The target is a DUF3630 family protein from Budviciaceae, and the sequence used here may be just one domain of it.

Target sequence: MAKEIIVCGVSIKVKNSVSIYNQIASLNLDQSFSAIIDYLDEDLLQIEFNNGNIVDIGWYPSFDEQGAFIIHTISDNNWDQPHAKFTTRNSTDLITLLKQSITMASA

The binder is a nanobody, which starts as: QLQLVESGGGLVQAGGSLRLSCTASGSADSMGWFRQGPGKEREFVAYIVSPIGSRYYADSVKGRFTISRDNAKNTLYLQMNSLKSEDTAVYYCAAFIDDEEFEEVWGKGTRVTVSS

Structure prediction before any mutation:
């Protein structure tokens, strides 16, 4: 069954999730990072799928204006060798990469 | 239905180079390369993200592989330099269509074997 979540103001469909942690539903990426930096830590979004896969977004280093979003796609709980890892400071890319990571993980 | 056809795989000695191509039957939003080595899960290699065209690479291939795209020919390329035995895998072209259901399309793959 698909769920709908809001990420940075964008509605995203998520198939096959068993849990969703989302702290960035209303995060405004039109603002500068300095304006929103108090919201940017390592625990922004995590989706666990029924097949055991995980999609995770954090900002690294926490609260650092020179940091970046990292999107991980994890299988077999293997954070040392993720299936995919994207580092970006681009807000449009973040949403696109998230959608694609969800599609890959929910398979 | 969008279709992807990879080509350019083969046998190459370590340190060598190989160029993969992927021709799409139509337009796609984002395109990229993934690979599956012997006994391993499929993993990300390189990606061009729409609409900006930003390029992303797996840490294991940064500095050695270059992804590029010719939109007029609907063709995606992967230039692989300084090949290592660890690069031995079936390489898959992938395309993503950003619609209500987030469609993904995969090619059949092309095999790359890097001999020591």
């Amino acid at each position: 069954m698909a769920k709908e979540i809001i990420v940075c103001g964008v509605s995203i469909k998520v198939k096959n999730s068993v849990s969703i942690y989302n702290q960035i539903a209303s995060l405004n990426l039109d603002q500068s990072f300095s304006a929103i930096i108090d919201y940017l830590d390592e625990d922004l979004l995590q989706i666990e799928f029924n097949n055991g896969n995980i999609v995770d977004i954090g900002w690294y280093p926490s609260f650092d204006e020179q940091g970046a979003f990292i999107i991980h796609t994890i299988s077999d709980n293997n954070w040392d060798q993720p299936h995919a890892k994207f580092t970006t400071r681009n807000s449009t890319d973040l949403i696109t990469l998230l959608k694609q990571s969800i599609t890959m993980a929910s398979a | 239905q969008l279709q992807l056809v990879e080509s350019g795989g083969g046998l190459v000695q370590a340190g060598g180079s190989l160029r993969l191509s992927c021709t799409a039957s139509g337009s796609a939003d984002s395109m990229g390369w993934f690979r599956q080595g012997p006994g391993k899960e499929r993993e990300f290699v390189a990606y061009i993200v729409s609409p900006i065209g930003s390029r992303y690479y797996a840490d294991s291939v940064k500095g050695r592989f270059t992804i590029s795209r010719d939109n007029a020919k609907n063709t995606l390329y992967l230039q692989m330099n300084s090949l290592k035995s660890e690069d031995t895998a079936v390489y898959y072209c992938a395309a993503f269509i950003d619609d209500e259901e987030f469609e993904e399309v995969w090619g059949k793959g092309t095999r790359v074997t890097v001999s020591s």

The site spans a target helix, from D93 to M104, and a neighboring strand, from H83 to T88, with K13 and K15 nearby. Numbering runs sequentially along each chain, without an antibody scheme. All structures and binding outcomes here are computed predictions, not laboratory measurements.

Each variant is built from and compared with the parent sequence, meaning the best design so far.

## E104V

Binder E104 rests against target T103, so what does E104V do? The predicted effect is positive, and this variant becomes the parent sequence. Valine keeps the contact, while binder E41 and S50 gain hydrogen bonds to target H83 and T96, respectively. A small nonpolar side chain probably suits the threonine's methyl group better than a charged one.

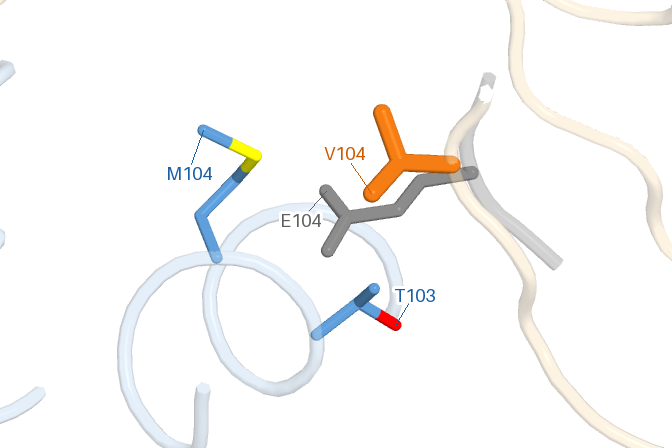
E104V beside target T103 and M104, with the old side chain gray, the new one orange and target residues blue. In every panel, a dashed line is a polar contact in that particular model; the text follows the consensus of the predictions, so the two can differ.

## S30T, D98Y and F102N

Binder S30 hydrogen-bonds to target Q100, D98 grazes target K99, and F102 lies against that lysine. How do S30T, D98Y and F102N fare? The variant is expected to be a much weaker binder. T30 loses the hydrogen bond, Y98 reaches the backbone of target K13, and N102 leaves the lysine. Removing an acid near target lysines may contribute.

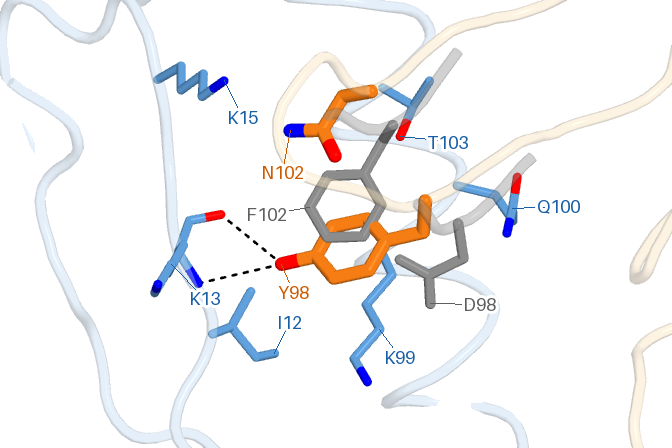
F102N and D98Y near target K13, K99 and T103, with the old binder laid onto the new pose.

## F96Y, F102W and E103S

What about F96Y, F102W and E103S, where binder F96 touches target Q100 and M104, F102 meets K99 and T103, and E103 skims T103? The predicted effect is negative. W102 adds contact with target Q100, but Y96 loses M104 and S103 has no stable partner. The larger rings may fit the helix less comfortably.

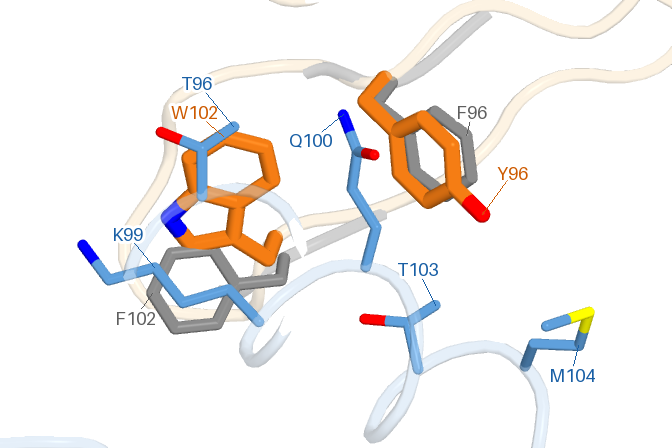
F102W and F96Y against target K99, Q100, T103 and M104.

## S50I, I52Y and F102Q

Binder S50 has a backbone hydrogen bond with target T96, while I52 and F102 touch target T92 and K99. Do S50I, I52Y and F102Q matter? Predicted binding is about the same, and the parent sequence stays. All those contacts disappear, but binder F96 and D98 settle against target K99, perhaps compensating.

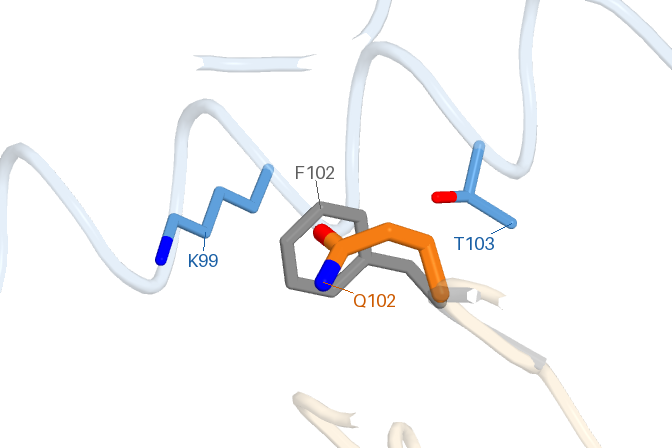
F102Q beside target K99 and T103.

## Y47F

Binder Y47 sits among target F86, L97 and Q100. What happens when Y47F removes its hydroxyl? A weaker binder is expected. The ring loses target F86, suggesting that the hydroxyl helps position it between strand and helix.

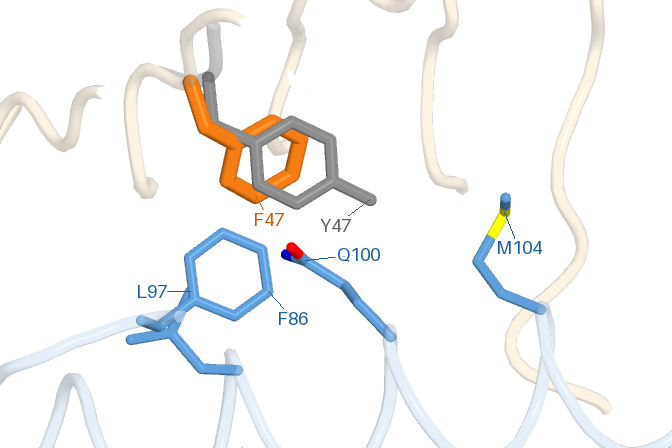
Y47F among target F86, L97 and Q100.

## Y47T, Y56K and F102T

Binder Y56 shares target F86 and L97 with Y47 and hydrogen-bonds to target T88 and D93. What follows from Y47T and Y56K, plus F102T beside target K99? The predicted effect is strongly negative. Both threonines make only marginal contact, and K56 trades the old hydrogen bonds for one to target T87's backbone. Losing both tyrosines probably leaves the hydrophobic patch poorly covered.

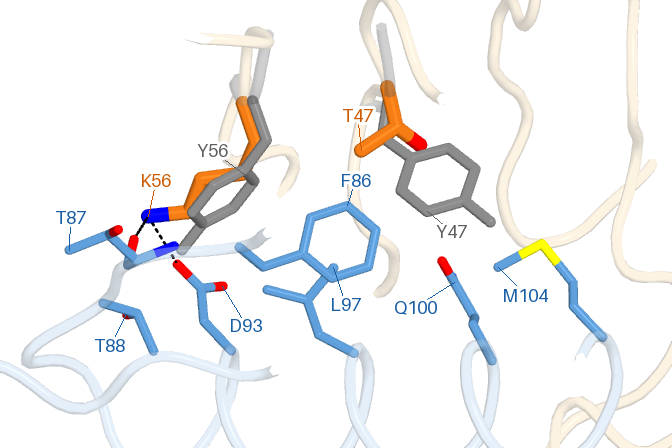
Y56K and Y47T around target F86, T88, D93 and L97.

## P51A, E100D and F102N

Where do P51A, E100D and F102N lead, given that the old residues touch target T92, K13 (faintly) and K99, respectively? This variant is expected to be a weaker binder. D100 stays at the fringe, and the contacts with target T92 and K99 vanish. Proline may have been steadying its loop in this parent sequence.

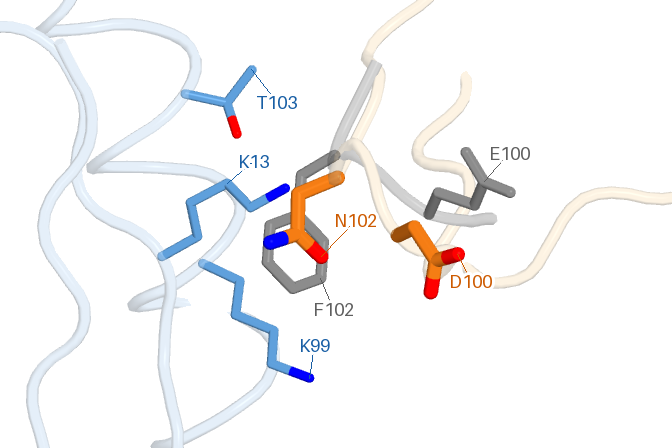
F102N and E100D near target K13, K99 and T103.

## Y47F, Y56R and F96Y

Binder Y47 and Y56 cover target F86 and L97, and F96 meets target Q100 and M104. What comes of Y47F, Y56R and F96Y? The predicted effect is large and negative. The nanobody cannot be placed reliably, so its new contacts are unknown, though disturbing the tyrosine pair is a plausible cause.

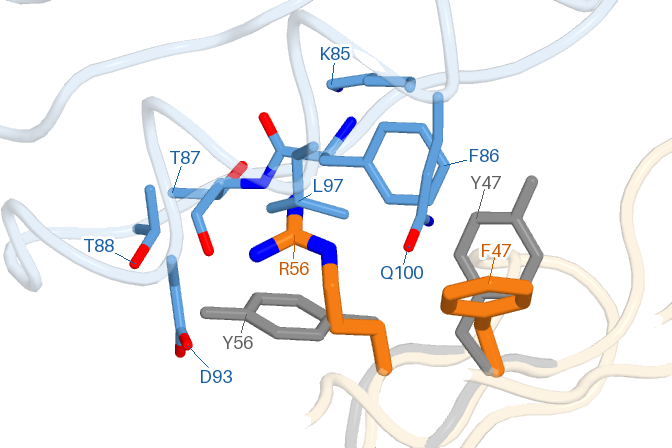
Y56R and Y47F near target F86, D93 and L97, with the variant laid onto the earlier design's pose.

## E101D

Binder E101 forms a salt bridge with target K13. Does shortening it through E101D make a difference? The predicted effect is neutral, and the replacement is not kept. Aspartate makes the same bridge, so charge seems to matter more than reach.

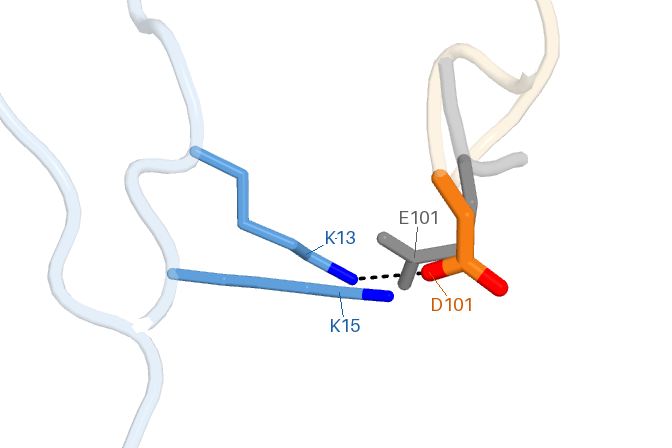
E101D beside target K13 and K15.

## F96H

How does F96H alone affect the ring that lies against target Q100 and M104? The result is expected to be a weaker binder. Histidine finds no lasting contact, probably because it is too polar for this spot on the helix.

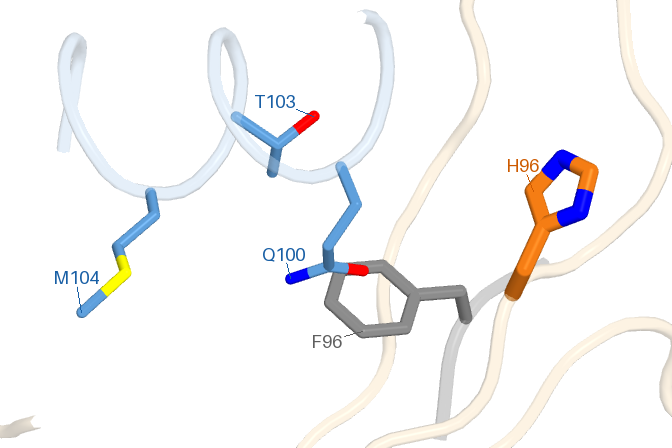
F96H near target Q100, T103 and M104.

## V49H, Y56F and F96Y

Binder V49 touches target T96 and L97, Y56 bonds to target T88 and D93, and F96 adjoins target Q100. What do V49H, Y56F and F96Y bring? A far weaker binder is expected, with no trustworthy placement to read contacts from. Histidine may crowd the helix, and phenylalanine cannot make the tyrosine's hydrogen bonds.

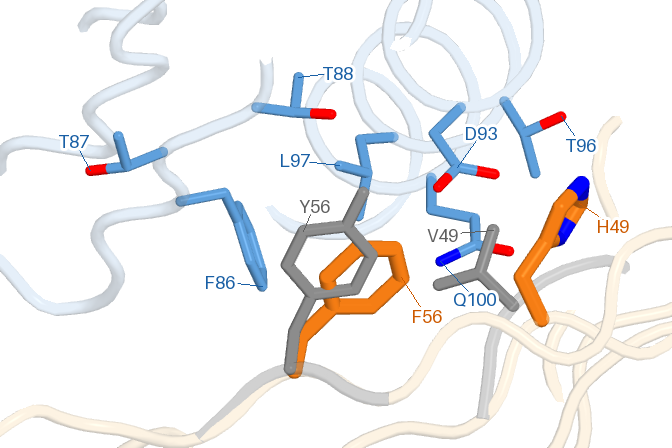
Y56F and V49H near target T88, D93, T96 and L97, with the variant laid onto the earlier design's pose.

## S30G, I52S and F102N

Binder S30, I52 and F102 contact target Q100, T92 and K99, respectively. What if they shrink through S30G, I52S and F102N? The predicted effect is positive, and all three join the parent sequence. G30 loses its contact, N102 holds on to target K99, and S52 hydrogen-bonds to target D93. That new bond may explain the gain, although no variant isolates it.

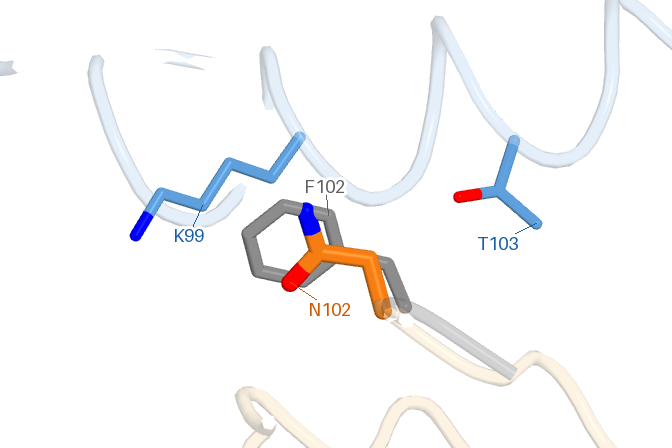
F102N beside target K99 and T103.

## S54T, F96Y and D98Y

Binder S54 bonds to target D93, F96 now touches target T96, K99 and Q100, and D98 forms a salt bridge with that lysine. How do S54T, F96Y and D98Y compare? The variant is expected to be a much weaker binder. T54 keeps its bond, but Y96 shifts toward target T103, the salt bridge goes, and binder F44 loses its backbone pairing with target H83. The added bulk may unseat the nanobody.

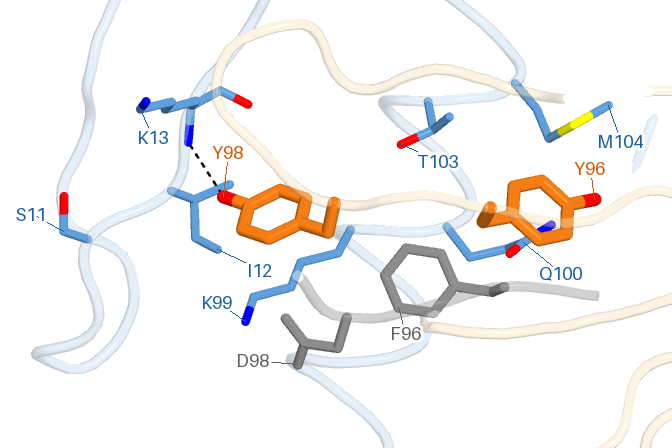
F96Y and D98Y near target K13, K99, Q100 and T103.

## D29L, S50I and F96L

Binder D29 brushes target T96, S50 has no regular partner, and F96 lies along the helix. What is the effect of D29L, S50I and F96L? A stronger binder is expected, and this becomes the parent sequence. L96 retains target T96 and K99, L29 grazes both, and I50 stays unengaged. Binder Y47 gains a hydrogen bond to target Q100, and E101 a salt bridge to target K13, so the benefit may be indirect.

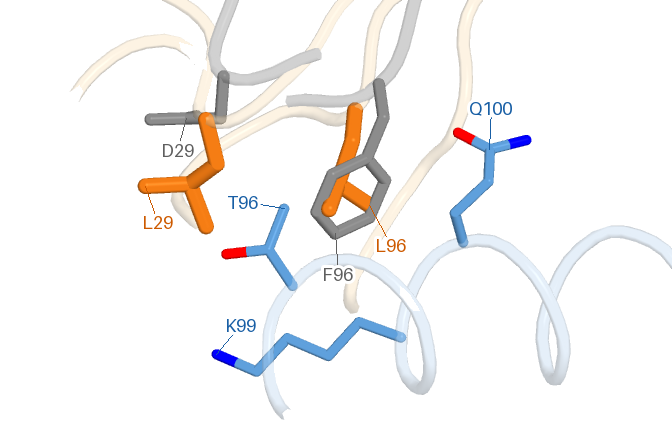
F96L and D29L beside target T96, K99 and Q100.

## Y47G, L96Q and V104W

Binder Y47 spans strand and helix, L96 touches target T96 and K99, and V104 meets target T103. What do Y47G, L96Q and V104W do? Their predicted effect is strongly negative. Q96 and W104 both reach target Q100, but G47 loses all the tyrosine's contacts, probably leaving a gap they cannot make up for.

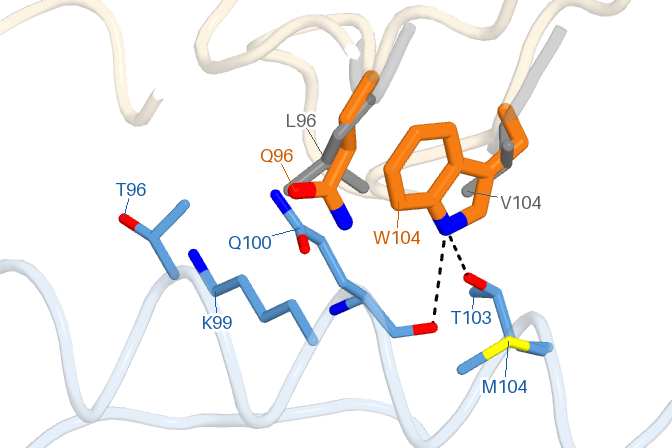
L96Q and V104W along target T96, K99, Q100 and T103.

## P51A, E100D and E101D

Binder P51 now lacks a stable contact, E100 skims target K13, and E101 pairs with target K13 and K15. Do P51A, E100D and E101D shift the balance? Predicted binding is essentially unchanged, so the parent sequence stands. A51 and D100 remain peripheral, and D101 keeps only the bridge to target K13, which apparently suffices.

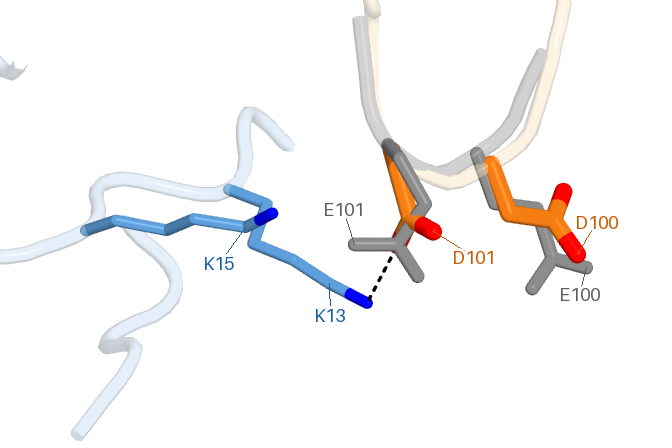
E101D and E100D beside target K13 and K15.

## L29I, Y56N and E101R

Binder L29 grazes the helix, Y56 bonds to target T88 and D93, and E101 pairs with target lysines. How do L29I, Y56N and E101R turn out? The predicted effect is negative. I29 touches target T96, but N56 swaps the tyrosine's bonds for one to target T87's backbone, and R101 loses the salt bridges. Both the missing ring and the reversed charge are plausible causes.

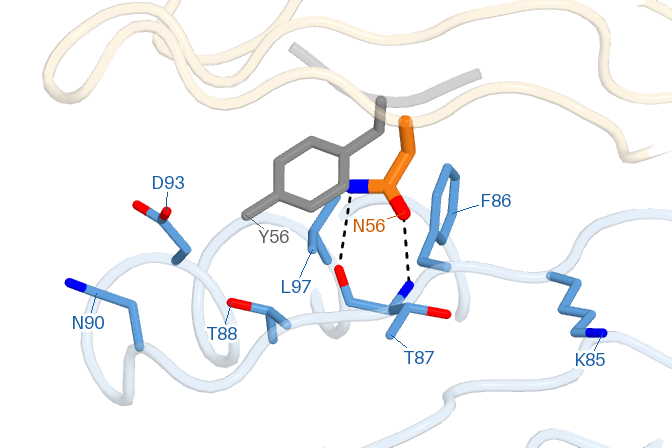
Y56N near target F86, T87, T88 and D93.

## The resulting design

The best design carries D29L, S30G, S50I, I52S, F96L, F102N and E104V, and is expected to be a much stronger binder than the starting nanobody.

Final sequence: QLQLVESGGGLVQAGGSLRLSCTASGSALGMGWFRQGPGKEREFVAYIVIPSGSRYYADSVKGRFTISRDNAKNTLYLQMNSLKSEDTAVYYCAALIDDEENEVVWGKGTRVTVSS

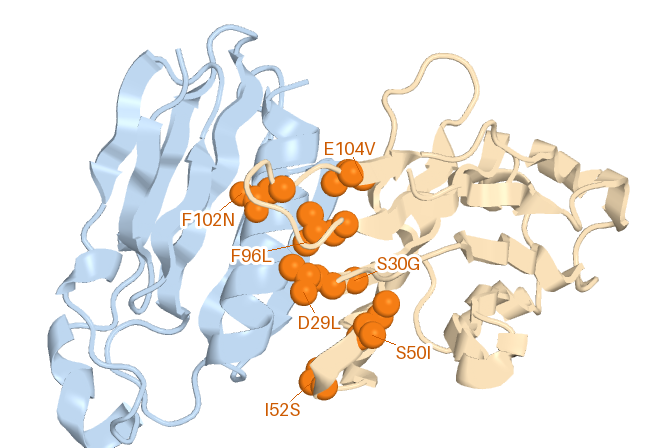
The final complex, with the target pale blue, the binder pale orange and side chains that differ from the start as orange spheres.

## What this target wants

The predictions favor tyrosines at binder positions 47 and 56, covering target F86 and L97 while hydrogen-bonding to polar neighbors. Around them, binder F44 pairs with the target strand, V49 lies against the helix, and serines at 52 and 54 bond to target D93.

Along the helix, the favored binder residues are nonpolar and modest in size, with leucine at 96 and valine at 104. Binder acids at 59 and 101 complement the target's lysines, and either acid serves at 101.

The predictions argue against replacing binder Y47, even with phenylalanine, or putting histidine at 96. Replacing Y56 and placing tyrosine at 96 or 98 also look unfavorable, though that evidence comes only from combined replacements.